Researcher: A lone tyrosine sits among several histidines at this site on 6-carboxy-5,6,7,8-tetrahydropterin synthase from Planctomycetota.

The target sequence is: MIIQKQYKFYAAHRNEQLKDKCRNLHGHRYGLVCHFEVERTGALSTLFGDFDAKIEPYLKEHYDHGMLINRTDPLYETLQDHERRTGERFRFKVFDAPTTVENLAFTLFSEITEMGFRLAQLEVRETDSSVITYTREDWIADNRDASRLTGGKKSAVTE

The starting minibinder, with 63 residues, is: GNDDDDDDDDEFVRAMAKIASMIARALFAKGNPSFVFEFDDPDDGDRIYIYVTPDGMRIIRRR

How does it sit?

Modeller: Its first helix runs past the target's Y10, H65, H82 and F90, while its first strand lies along the target's L25, H26 and G27. Every structure and binding outcome here comes from prediction, not measurement.

Researcher: Take E11L+A26E+A29E, all in the binder's first helix.

Modeller: That candidate ranks lower than the start. Binder A26 rests against the target's H82, while E11 and A29 only graze the target's H65 and R85. After the swaps there is no reliable pose, so the cause can't be assigned.

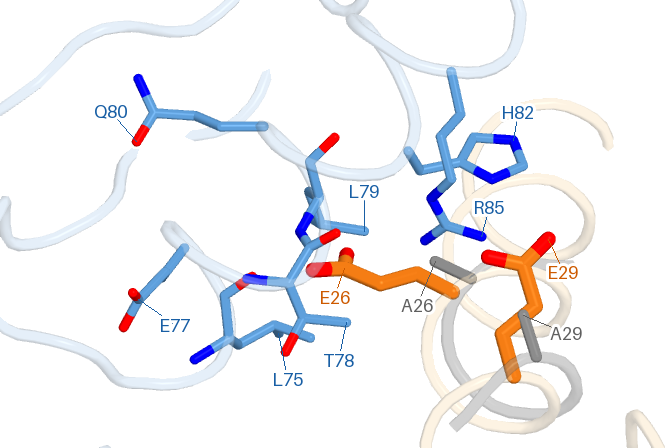
A26E and A29E are overlaid on the earlier pose near target H82 and R85, with old side chains gray, new ones orange and target residues blue. Throughout, dashed lines are the polar contacts of just the one model drawn; only those that persist from model to model count as bonds in the text.

Researcher: What about E11S+A26K?

Modeller: It is predicted to bind worse, and its placement is also uncertain. Both candidates put a long, charged side chain where a small alanine meets the target's H82. Space may be tight there, but position 11 changes each time too.

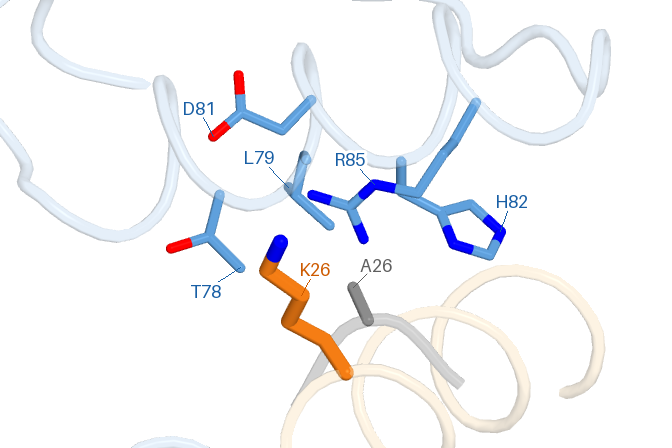
A26K is shown near target T78, L79 and H82.

Researcher: And F12M alone, in the same helix?

Modeller: This one is predicted to bind better and becomes the working design. Methionine keeps the phenylalanine's contact with the target's Y10. Binder A15 now reaches Y10 too, and M16 meets the target's H28, though I19 loses the target's F90. A flexible side chain may let the helix settle around the tyrosine more easily than a rigid ring does.

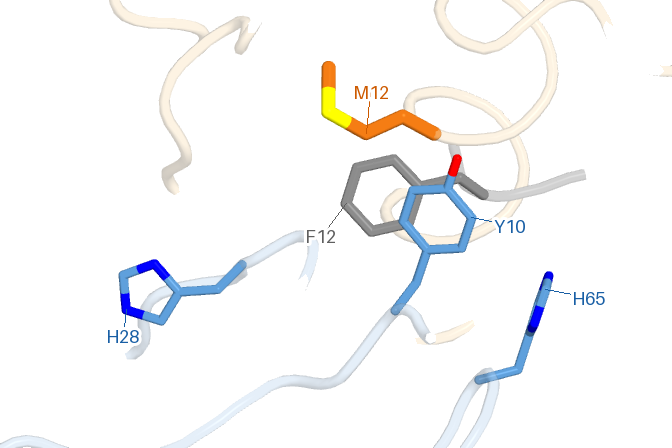
F12M is shown with target Y10, H28 and H65.

Researcher: How does A26S+V36P+F37R fare? The last two are in the first strand.

Modeller: It ranks far lower, with no dependable pose. Binder F37 normally nestles against the target's A12, L25, H26 and G27, where arginine would bring a charge into close packing. Proline also removes a backbone NH at position 36, which only brushes the target's R23, and serine alters the alanine facing H82. Any of these could contribute.

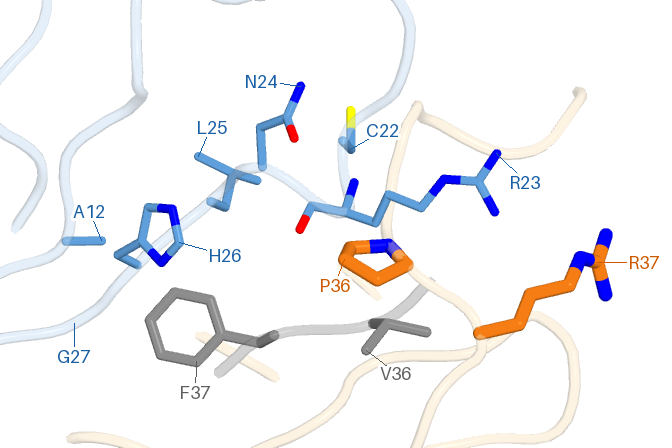
F37R and V36P are overlaid on the earlier pose beside target A12 and R23 through G27.

Researcher: Next is D8G+E38K+F39W, spanning helix and strand.

Modeller: The combination is computed to be unfavorable. Lysine keeps the glutamate's contacts with the target's H26 and G27 and adds a backbone hydrogen bond to L25. Tryptophan reaches the target's Y10 as well as G27. Meanwhile glycine gives up a faint touch on the target's R29, and binder M16 loses H28. The added contacts don't guarantee a gain.

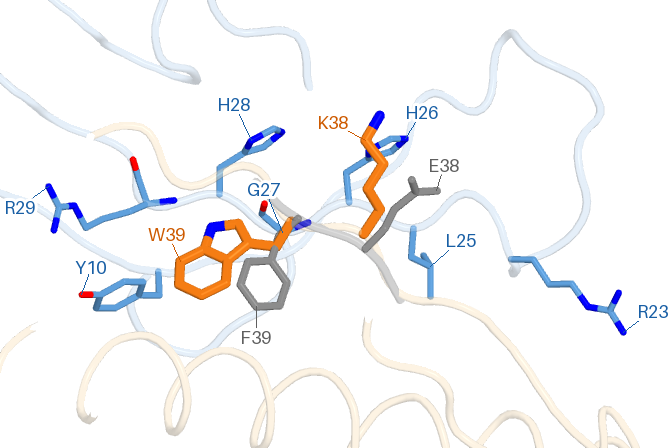
E38K and F39W are shown with target Y10 and L25 through R29.

Researcher: And E11Y+F37Y+D40H?

Modeller: It is far inferior by the score and can't be placed with confidence. In the working design, binder E11 forms a salt bridge with the target's K8 and lies against Y10. Tyrosine can't supply that charge. The candidate also adds a hydroxyl to the binder's F37 ring and replaces D40, which skims the target's G27, so no single swap can be blamed.

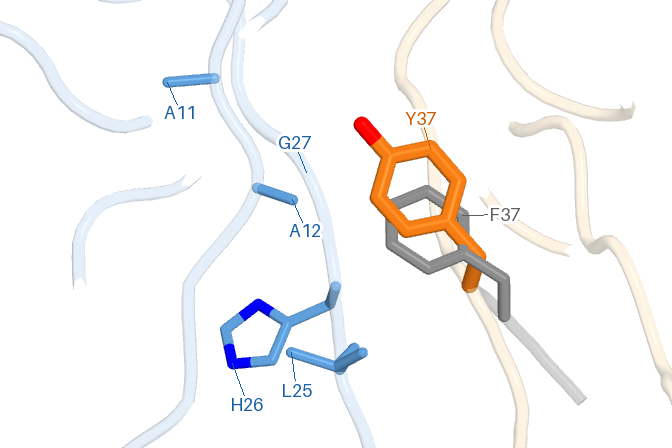
F37Y is shown with target A11, A12, L25, H26 and G27.

Researcher: What does L27I do in the helix?

Modeller: Predicted binding gets worse. Both side chains touch the target's C22, but binder M16 loses the target's H28. Isoleucine branches close to the backbone and suits helices less well, so it may nudge this one out of position.

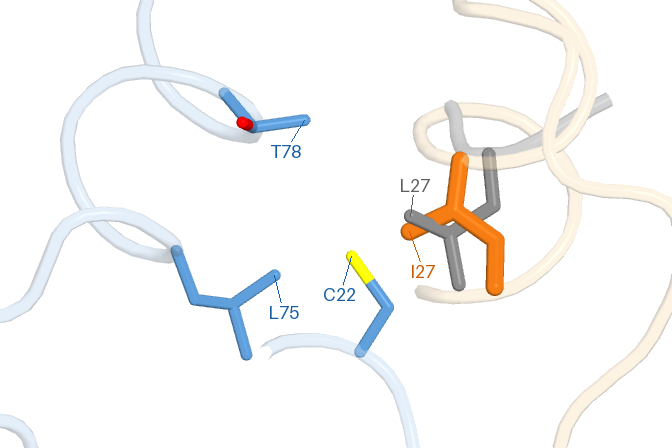
L27I is shown with target C22, L75 and T78.

Researcher: Then A15S+R47K, the latter in the second strand?

Modeller: The ranking is about the same, so neither is kept. Serine preserves the alanine's contacts with the target's Y10 and H65 and adds a hydrogen bond to H65. Lysine loses the arginine's hydrogen bond to the target's H26, while binder D43 gains a salt bridge with R29. These changes may offset one another.

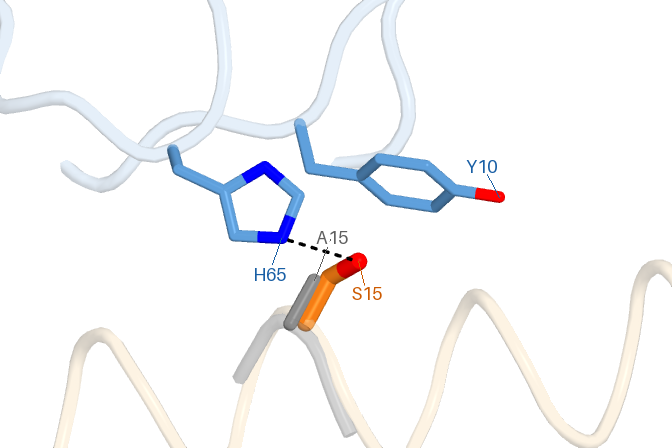
A15S is shown with target Y10 and H65.

Researcher: What about F37Y by itself?

Modeller: It ranks lower. The ring keeps its neighbours, the target's A12, L25, H26 and G27, and gains a hydrogen bond to the G27 backbone, but binder L27 loses the target's C22. That bond may not repay the cost of taking a hydroxyl out of water and fitting it here.

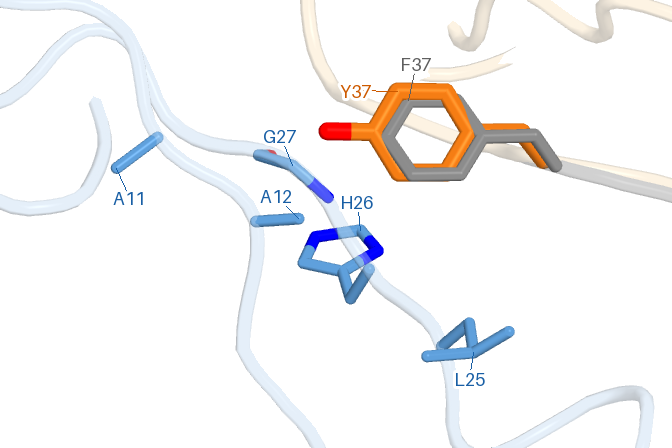
F37Y is shown against target A12, L25, H26 and G27.

Researcher: And A26G+F37E+P42A?

Modeller: That is predicted to bind far worse, with no trustworthy pose. Glycine removes the methyl group facing the target's H82, glutamate puts a charge in place of the binder's F37 ring, and alanine replaces a loop proline that leans on the target's R29. With these contacts all altered together, their costs can't be separated.

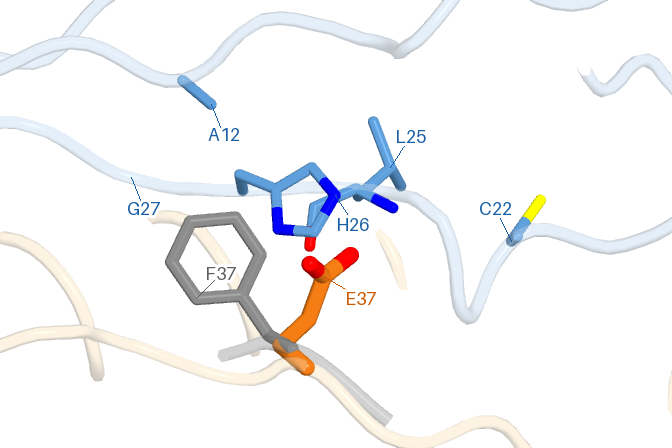
F37E is overlaid on the earlier pose near target A12, L25, H26 and G27.

Researcher: How about V36I in the first strand?

Modeller: The ranking hardly moves, and valine stays. It only grazes the target's R23, whereas the isoleucine version forms a backbone hydrogen bond with the target's N24. Both residues suit strands, and the extra carbon seems to add little.

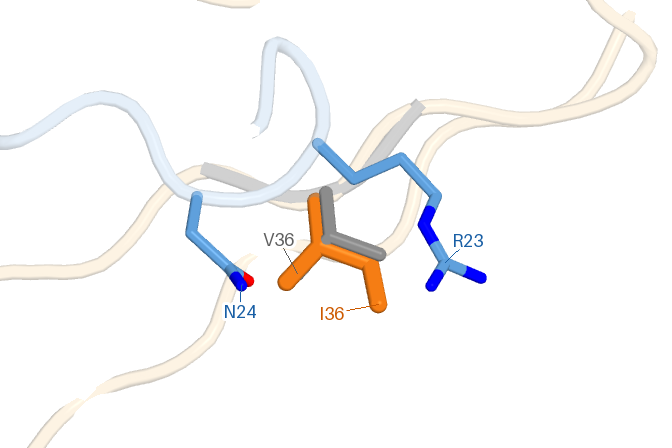
V36I is shown beside target R23 and N24.

Researcher: And D8T, early in the helix?

Modeller: It comes out roughly level and isn't kept. Aspartate has only a marginal contact with the target's R29, and threonine has no lasting one. Farther along, binder K30 gains a hydrogen bond to the target's T78, without a clear predicted benefit.

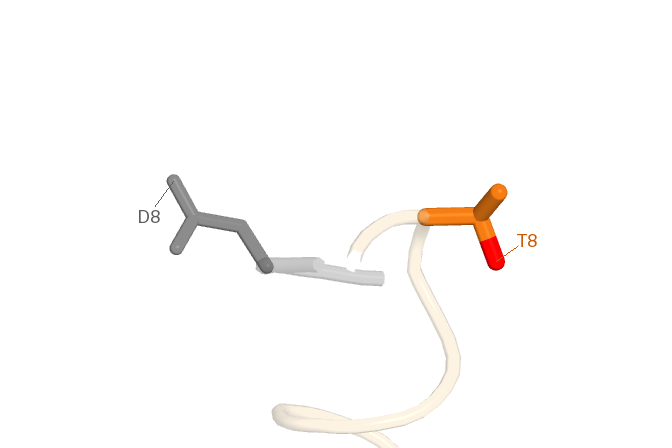
D8T is shown with the old binder overlaid on the new pose and no target residue close enough to draw.

Researcher: What happens with K18M+E38P, in the helix and strand respectively?

Modeller: The pair ranks far higher and joins F12M in the working design. Lysine scarcely reaches the target's H65, but methionine settles against it, plausibly because an uncharged chain suits the ring's face. Proline retains the glutamate's contact with the target's H26 and its backbone hydrogen bond with G27, and may stiffen the strand. Binder R25 gains contact with the target's E88, while L27 loses C22. Neither swap appears alone, so the credit belongs to the pair.

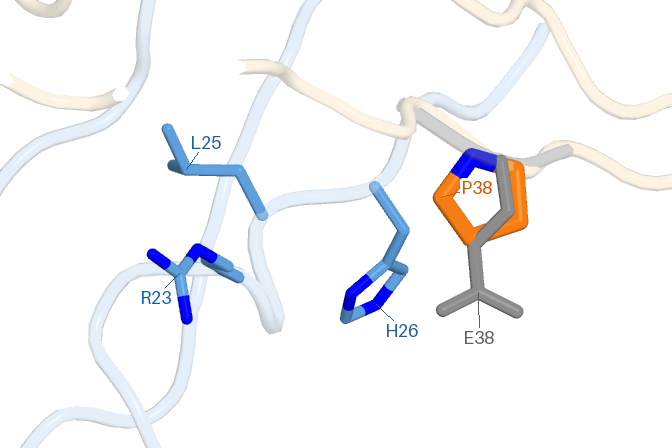
E38P is shown with target R23, L25 and H26.

Researcher: Now S21T+M22P+Y51I, two in the helix and one in the second strand?

Modeller: This candidate is superior by the score, and all three swaps carry forward. Binder M22 touches the target's F90, while proline meets both F90 and E88, and binder I23 regains F90. Positions 21 and 51 have no persistent target contact before or after. Proline usually disturbs a helix, and a bend might improve the fit here, but the other swaps could act through the binder's fold.

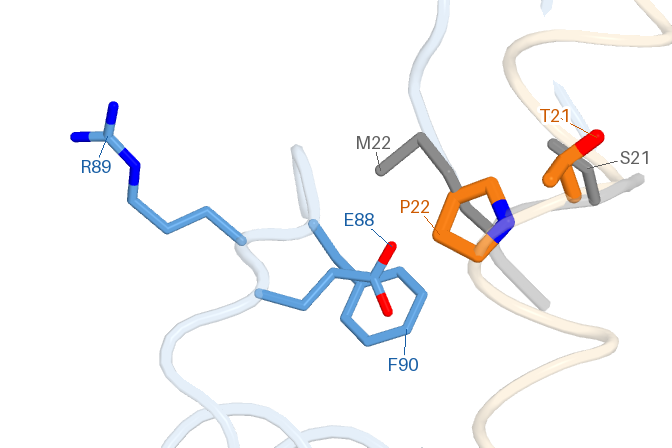
M22P and S21T are shown near target E88, R89 and F90.

Researcher: What of G1N+P42V, at the binder's tip and in the loop after its first strand?

Modeller: It is computed to be strongly unfavorable. Position 1 stays clear of the target either way, and valine touches the target's R29 just as proline does. The contacts don't explain the drop.

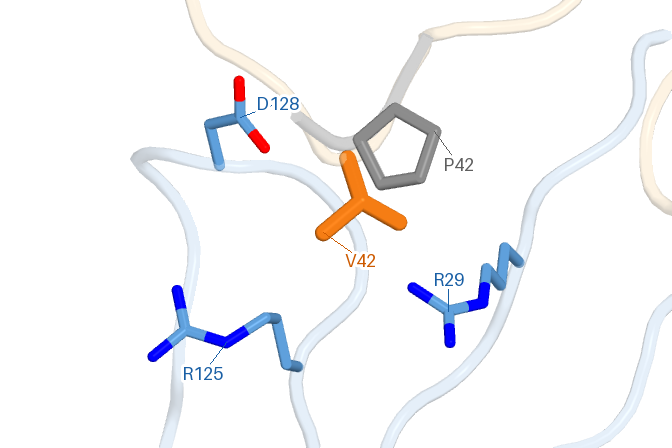
P42V is shown with target R29, R125 and D128.

Researcher: And P42V alone?

Modeller: It is predicted to bind worse. Valine leaves the target's R29 and only brushes D128, while binder R47 comes near the target's K21, pairing two positive charges. Proline's ring restrains the backbone, so it may hold this loop in a shape that valine doesn't maintain.

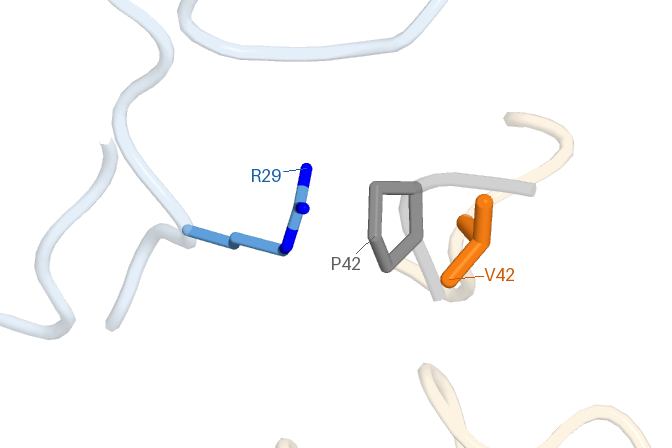
P42V is shown beside target R29.

Researcher: Does V13T+P42V behave differently?

Modeller: It also ranks lower. Helix position 13 has no regular target contact as valine or threonine. Position 42 again trades the target's R29 for a glancing touch on D128, and binder M12 picks up R29 without making good the predicted loss.

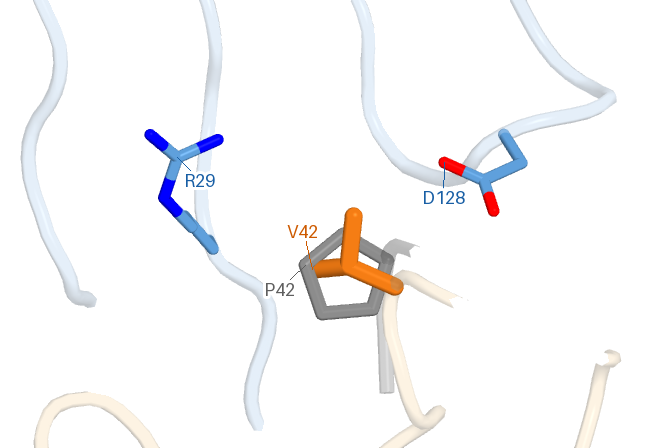
P42V is shown with target R29 and D128.

Researcher: And K30A+N32L+P42V?

Modeller: That ranks far lower. At the helix's end, binder K30 lies against the target's T78, which alanine can hardly reach. Loop position 32 makes no stable contact either way. Valine 42 loses hold of the target, and binder D43 approaches the target's D128, a like charge. Lost packing and repulsion may both contribute.

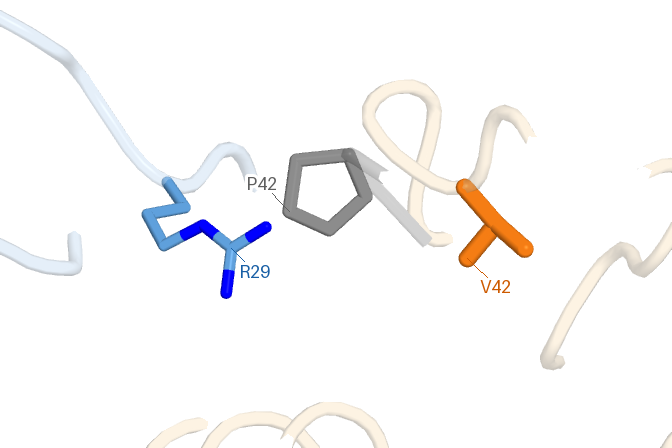
P42V is shown near target R29.

Researcher: Which design comes out best overall?

Modeller: The one carrying F12M+K18M+S21T+M22P+E38P+Y51I. It is predicted to bind far better than the start, with a confidently modelled interface.

Its sequence is: GNDDDDDDDDEMVRAMAMIATPIARALFAKGNPSFVFPFDDPDDGDRIYIIVTPDGMRIIRRR

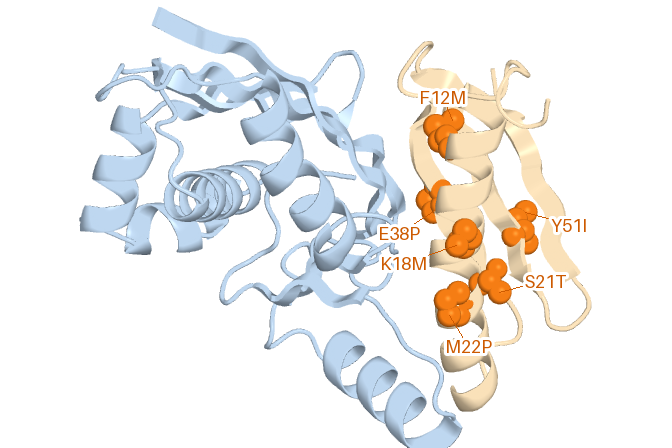
The final complex shows the target in pale blue, the binder in pale orange and side chains that differ from the start as orange spheres.

Researcher: So what does this target want from a binder?

Modeller: The predictions favor a largely nonpolar helix face around the target's Y10 and H65, formed by binder M12, A15, M16, M18 and I19, with methionine preferred to phenylalanine at 12. Farther along, binder P22 and I23 cover the target's F90, a small A26 faces H82, and K30 reaches T78. Binder E11, R25 and D43 supply opposite charges for the target's K8, E88 and R29.

In the strand, they favor F37 against the target's A12 and L25 through G27, flanked by F35 and F39, with a backbone hydrogen bond from P38 to the target's G27. Binder P42 holds the loop against the target's R29. The support for binder M18, P22 and P38 comes only from combined swaps.

The predictions argue most directly against tyrosine at binder position 37, valine at 42 and isoleucine at 27. Charges at 26 or 37 also look risky, though they appear only alongside other swaps.